# Shaping a minibinder for an Asp23/Gls24 family protein

An exposed β-strand edge, a neighboring helix and several loops form the surface this binder covers, a mix of hydrophobic and charged side chains. The target is an Asp23/Gls24 family envelope stress response protein from Actinomycetes. The 68-residue minibinder pairs its third strand with that edge and rests its second helix alongside.

Target sequence: MTDPNTTDRDQSEDIADAVVAIDGVVGLHGGMFGEAATYLPGRRIAGIRIGEDGTEVHVTLEFGVSVRETADAVRRTVAAMIDGPIHVTVEDIVRV

Starting binder: MPLSEKEKEEMAEEIAKLAKKLFKKAELEKIKGYYRLEIDIDGKGNKIILNLSDNLLRTLLEYFIAQQ

Modelled complex:
């Protein structure tokens, strides 16, 4: 829970927290092979990759929600936090 | 029950067809035994990407039909 030092909260962690709070998002998803993540010292932030071509957010959605509306809500949320294109990947849809 | 390759292809193509009705720019791609659907939602490089596993193929057809 605690940072390795007091100055080291990464933006990927803030983005991940905001995304999982969105209605219809079950959680973040690390990709079919675990490839979709931010790697930090001592921890891994699944579902967030920040790069030159934009920011990738990989999610699992709840069955029954509008994929379009939910993915756009994720995009808008992340766009308020970081510049550049936002790419939302729906990796799975699950029934509760 | 795993989907056959034929079933995967047919379902992915139907999902892509439905997505093109909703989003004008949608591209279906086959990657290493699964299909990926990339949707350009605003013409500005922002994308929704659907990685079409067996579960997602089954679920998305139900989902898109329900959204009609």
């Amino acid at each position: 829970m605690t940072d390795p030092n007091t100055t080291d909260r990464d933006q990927s962690e803030d983005i991940a927290d905001a995304v999982v709070a969105i209605d219809g998002v079950v959680g973040l998803h690390g990709g079919m092979f675990g490839e979709a993540a931010t790697y930090l010292p001592g921890r891994r932030i699944a579902g967030i990759r920040i790069g030159e071509d934009g920011t990738e957010v990989h999610v699992t959605l709840e069955f029954g929600v509008s994929v379009r509306e939910t993915a756009d809500a994720v995009r808008r949320t992340v766009a308020a936090m970081i510049d550049g294109p936002i790419h939302v990947t729906v990796e799975d849809i699950v029934r509760v | 029950m795993p989907l056959s390759e034929k079933e995967k292809e047919e379902m992915a193509e139907e999902i892509a067809k439905l997505a093109k009705k909703l989003f004008k720019k949608a591209e279906l791609e086959k990657i290493k035994g699964y299909y990926r659907l990339e949707i350009d939602i605003d013409g500005k490089g922002n994308k929704i990407i659907l990685n079409l596993s067996d579960n997602l193929l089954r679920t998305l057809l139900e989902y898109f039909i329900a959204q009609q």

Every structure and outcome here comes from a computational prediction, not a measurement. Each variant is compared with the parent sequence, the best design up to that point.

## K47I and N51Y

What happens when K47I and N51Y make the binder's third strand more hydrophobic?

Result: The calculation disfavors the pair. In the parent, both positions form backbone hydrogen bonds with the target strand, and Asn51 also bonds to target Glu91. The variant cannot be placed reliably, so its contacts offer no explanation.

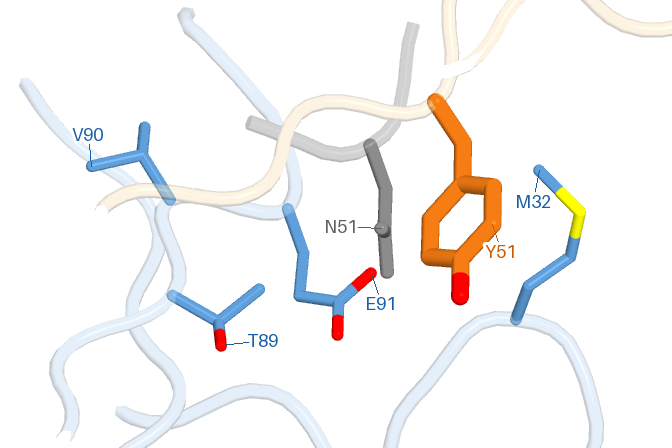
N51Y near target Met32, Thr89, Val90 and Glu91, with the old side chain gray, the new one orange and target residues blue. The close-ups each come from a single predicted structure, whose polar contacts are dashed; only those that persist from model to model count as bonds in the text.

## Q67H

Does Q67H, at the end of the binder's second helix, matter?

Result: Predicted binding is essentially unchanged, and the parent stays. Neither glutamine nor histidine touches the target consistently.

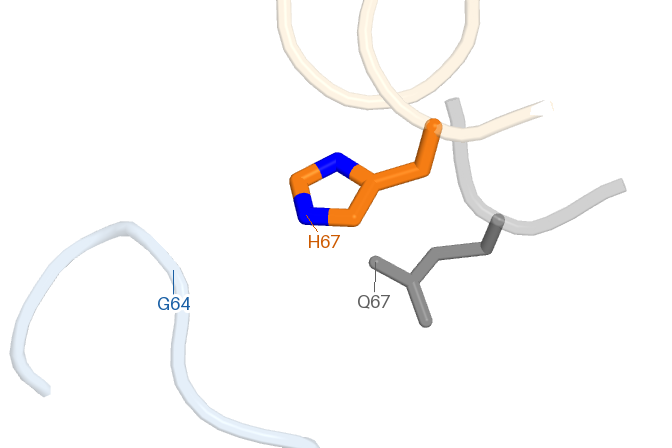
Q67H near target Gly64, with the old binder overlaid on the new pose.

## L22E and I48L

How does the binder fare with L22E in its first helix and I48L in its third strand?

Result: This variant is expected to be a much stronger binder and becomes the parent sequence. Leu22 only grazes target Arg68, whereas Glu22 lies against it and forms a salt bridge. Leu48 keeps isoleucine's contact with target Ala71. Charge pairing is a plausible cause, though neither change is tested alone.

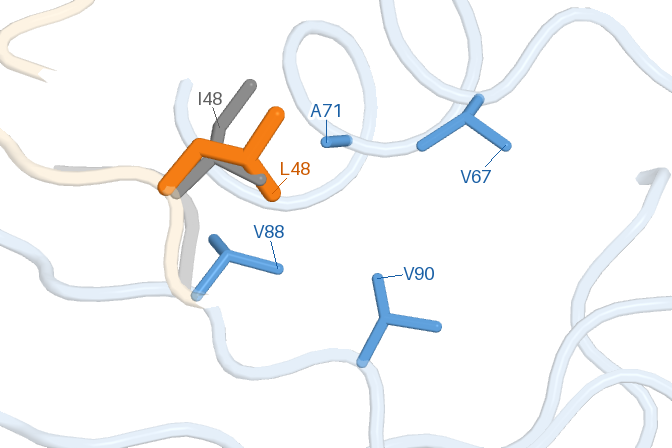
I48L among target Val67, Ala71, Val88 and Val90.

## L48S

What if L48S puts a small polar residue in the third strand?

Result: The change is strongly disfavored by the calculation. Ser48 contacts target Val88 and hydrogen-bonds to Arg75, but leucine's packing against target Ala71 disappears, as do nearby bonds to target Ile86. A hydrophobic side chain may help seat the strand.

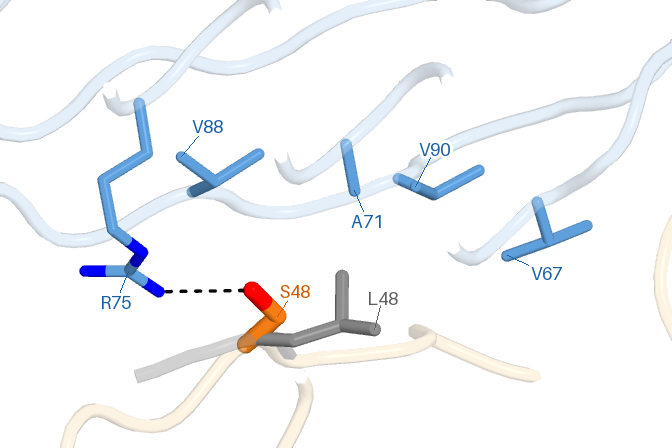
L48S beside target Ala71, Arg75 and Val88.

## L48S and L50V

How does L48S behave alongside L50V, on the same face of the strand?

Result: Much weaker binding is expected. The parent's leucines touch target Ala71 and Val90, while the variant has no dependable docked arrangement. Given its effect alone, L48S could account for the loss.

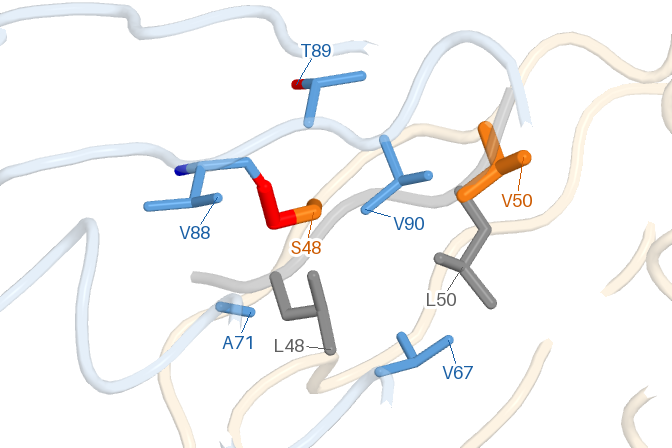
L48S and L50V with target Ala71, Val88 and Val90.

## L50A

What does trimming the third strand's Leu50 with L50A do?

Result: The calculation favors it, and L50A is carried forward. Alanine keeps little of leucine's contact with target Val90, but binder Leu48 now reaches target Val88, and binder Leu56 reaches target Glu91. A smaller residue may let its neighbors settle closer, despite one lost bond between the strands.

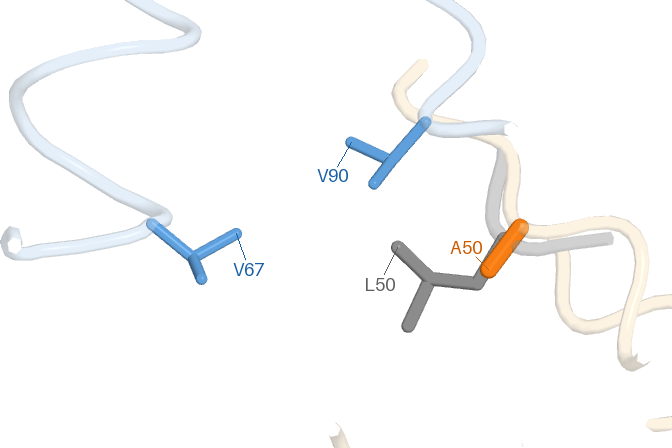
L50A next to target Val67 and Val90.

## T59Y

How does an aromatic ring, introduced by T59Y, suit the second helix?

Result: The variant is expected to bind far more weakly. Tyr59 retains threonine's contacts with target Phe63 and Ile93 and adds target Gly64, Val65 and Val67. However, the contacts gained with L50A vanish, suggesting that the bulky ring disturbs the fit elsewhere.

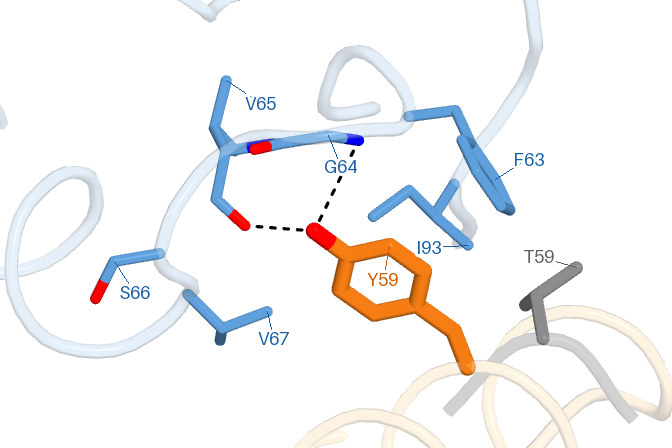
T59Y amid target Phe63, Gly64, Val65, Val67 and Ile93.

## Y34I

What follows from Y34I in the binder's second strand?

Result: The calculation strongly disfavors it. Both side chains touch target Met32, but binder Asn51 and Leu56 stop packing against target Glu91. Tyrosine may support that neighboring patch.

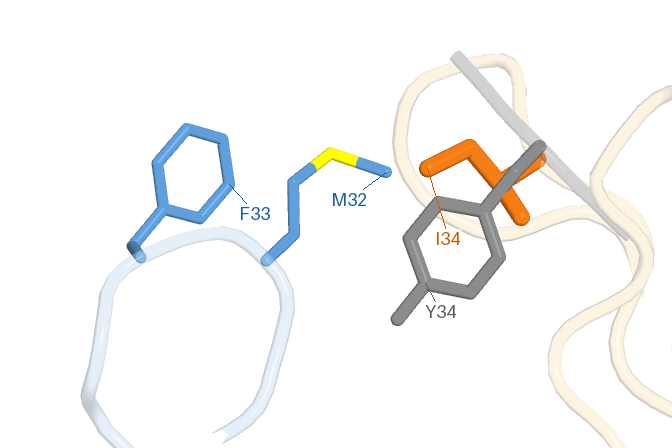
Y34I beside target Met32 and Phe33.

## L56A and L60K

What is the effect of replacing two second-helix leucines through L56A and L60K?

Result: A much weaker binder is predicted. Leu56 spans target Val90 through Ile93, while alanine just brushes Ile93. Lys60 gives up leucine's faint contacts with target Val67 and Ile93. Lost hydrophobic packing is a likely cause, though the changes cannot be separated.

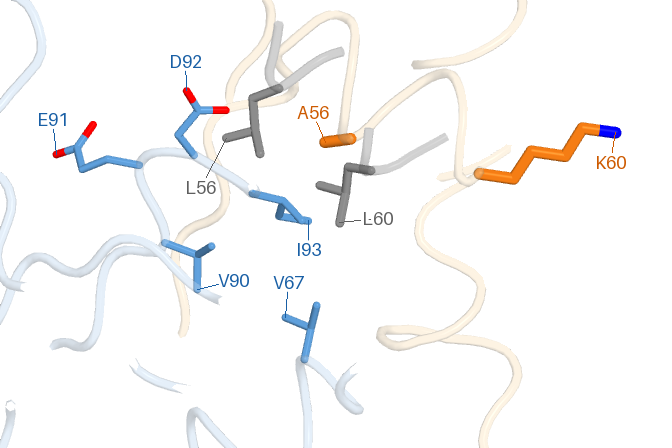
L56A and L60K with target Val67 and Val90 through Ile93.

## Y34F and L56I

How do two conservative changes, Y34F in the second strand and L56I in the second helix, compare with the parent?

Result: Together they are heavily disfavored by the calculation. Phe34 still meets target Met32, but Ile56 misses leucine's contact with target Val90. The altered branching, the missing tyrosine hydroxyl or both could be responsible.

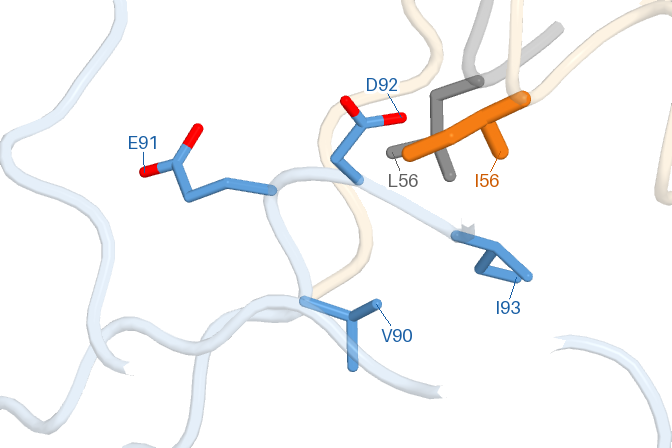
L56I alongside target Val90, Glu91, Asp92 and Ile93.

## F23Q

What does F23Q do in the loop after the first helix?

Result: Expected binding is far weaker. Phe23 rests against target Arg68, and with glutamine the binder's placement becomes uncertain. A flat aromatic face probably suits arginine better than a flexible amide does.

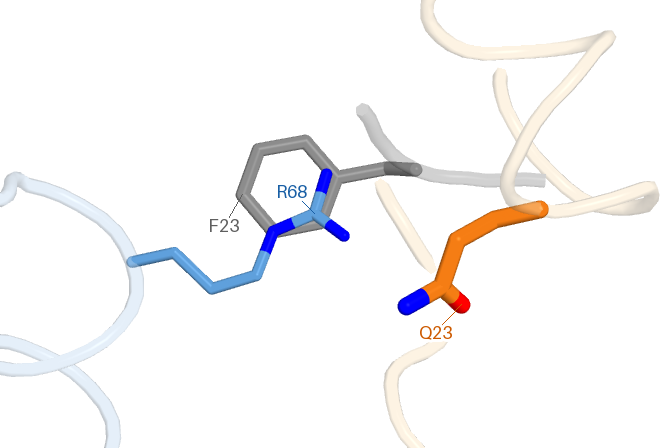
F23Q near target Arg68.

## K47L and T59L

What if K47L and T59L add leucines to the third strand and second helix?

Result: The calculation disfavors this variant by a wide margin. The binder shifts, and position 47 trades its backbone bonds to target Ile86, His87 and Val88 for contact with Val90. Position 59 keeps target Phe63 but loses Ile93. Disrupted strand pairing may explain the drop.

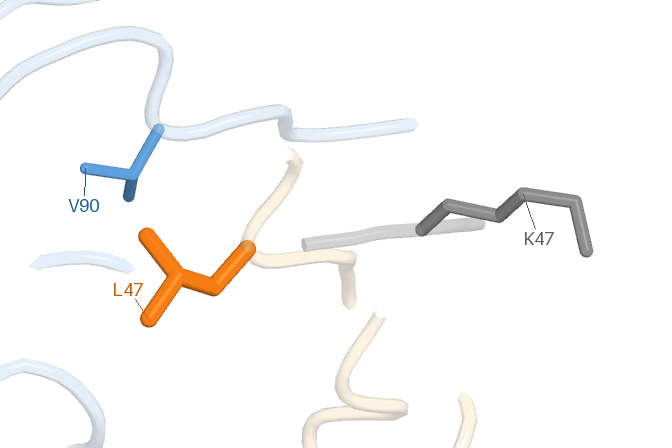
K47L near target Val90, with the old binder overlaid on the new pose.

## E22K and Y34R

How do positive charges from E22K in the first helix and Y34R in the second strand fare?

Result: The pair is expected to make a much weaker binder. Lys22 loses the salt bridge to target Arg68 and may be repelled by it. Arg34 bonds to the backbone of target Glu91 but abandons target Met32. Either loss could matter.

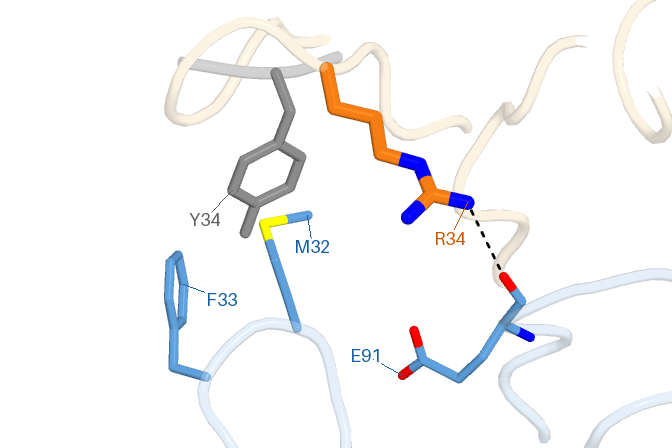
Y34R with target Met32, Phe33 and Glu91.

## S53A

What happens when S53A removes a hydroxyl just before the second helix?

Result: It is strongly disfavored by the calculation. Ser53 only skims target Met32 and Glu91, yet with alanine the binder moves and loses its salt bridge to target Arg68. Such light contacts do not explain this; serine may instead stabilize the start of the helix.

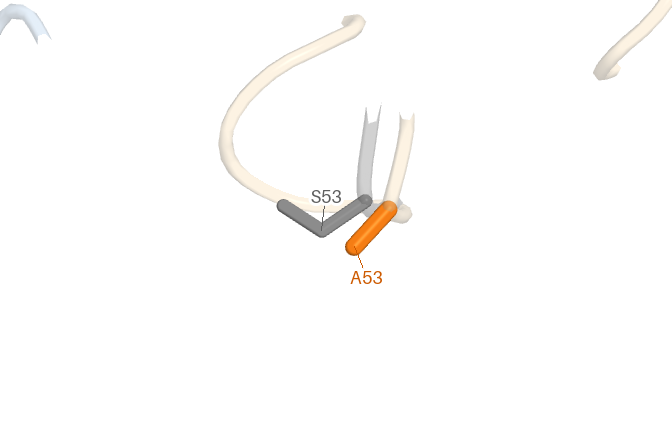
S53A with the old binder overlaid on the new pose and no target residue close enough to draw.

## K47R and L56S

What comes of combining K47R in the third strand with L56S in the second helix?

Result: This combination is expected to be a far weaker binder. In the parent, Lys47 lies against target His87 and Leu56 covers target Val90 through Ile93. The variant's position is too uncertain for its contacts to be read. Arginine preserves the charge, so losing leucine's hydrophobic bulk seems the likelier cause, but neither change is isolated.

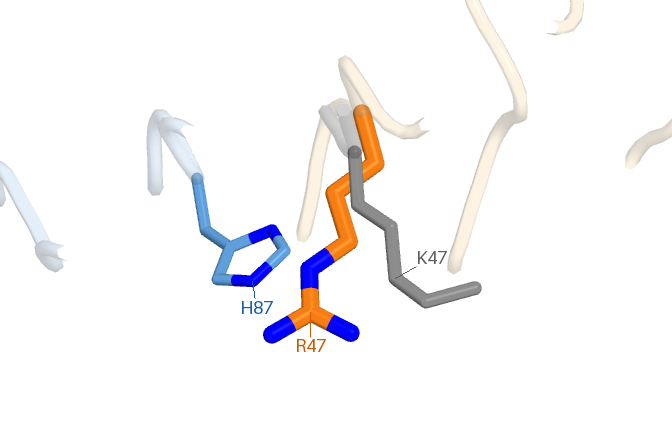
K47R near target His87, with the variant overlaid on the earlier design's pose.

## N55E

How does N55E, an added negative charge, affect the second helix?

Result: Predicted binding weakens sharply. Asn55 hydrogen-bonds to target Asp92 and the backbone of Ile93. Glutamate keeps neither bond and the binder shifts, plausibly because the new side chain cannot donate hydrogen bonds and repels the aspartate.

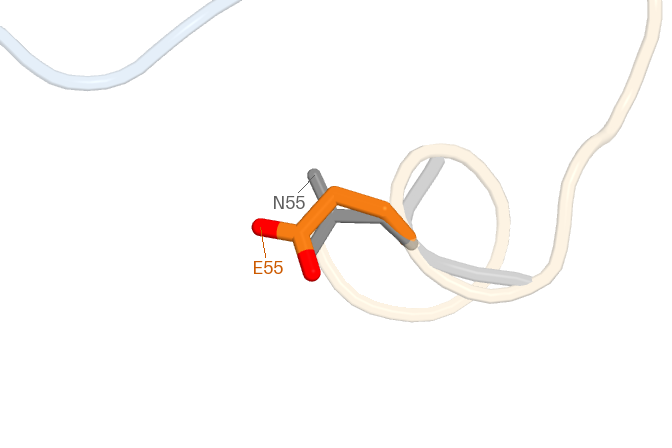
N55E with the old binder overlaid on the new pose and no target residue near enough to show.

## A26V and D42S

How does the binder respond to A26V in its first strand and D42S in a loop?

Result: The pair is favored by the calculation, and both changes are kept. Neither alanine nor valine at position 26 touches the target consistently, and Ser42 gives up aspartate's faint contact with target Arg75. Elsewhere, binder Asn51 regains its backbone bond to target Val90. The local contacts do not explain the gain, which may arise indirectly through the binder's fold, from either change or both.

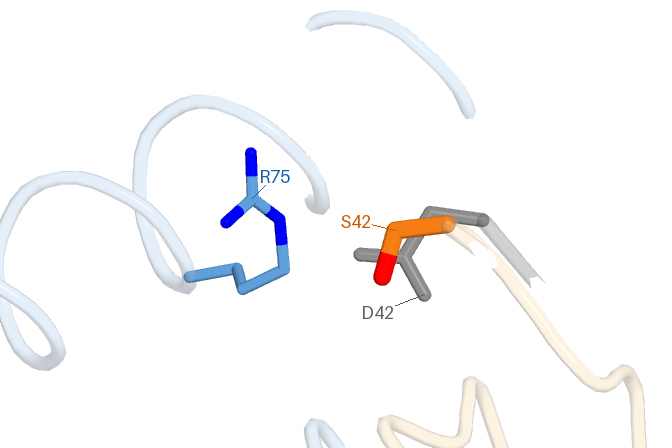
D42S near target Arg75.

## The final design

The best design overall carries L22E, A26V, D42S, I48L and L50A. It is expected to be a much stronger binder than the starting sequence, and its interface is predicted with confidence.

Final binder: MPLSEKEKEEMAEEIAKLAKKEFKKVELEKIKGYYRLEIDISGKGNKLIANLSDNLLRTLLEYFIAQQ

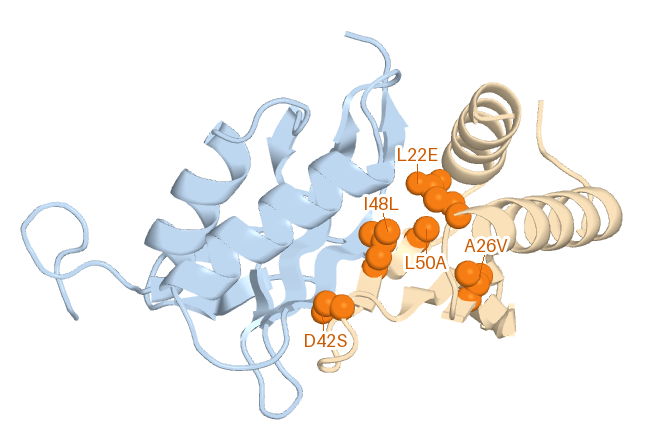
The whole final complex, with the target pale blue, the binder pale orange and the side chains that differ from the start shown as orange spheres.

## What this target wants from a binder

The predictions favor a binder that extends the target's sheet, with binder positions 47, 49 and 51 making backbone bonds to target Ile86, Val88 and Val90. Along that binder strand they prefer hydrophobic Leu48, against target Ala71 and Val88, and a small Ala50.

In the binder's second helix, the favored arrangement has Leu56 covering target Val90 through Ile93, a neutral Asn55 bonding to target Asp92, and a compact Thr59 against target Phe63 and Ile93. Around the rim, binder Glu22 and Phe23 offer target Arg68 a negative charge and an aromatic face, while binder Tyr34 meets target Met32 and Phe33.

The calculation disfavors serine at binder position 48, glutamine at 23, isoleucine at 34, glutamate at 55 and a bulky ring at 59, even though that ring adds contacts. Replacements of binder Glu22, Lys47, Asn51 and Leu56 also fare poorly, although each comes with a second change. The predictions favor keeping binder Ser53 too, a reminder that a residue with little direct contact can still matter.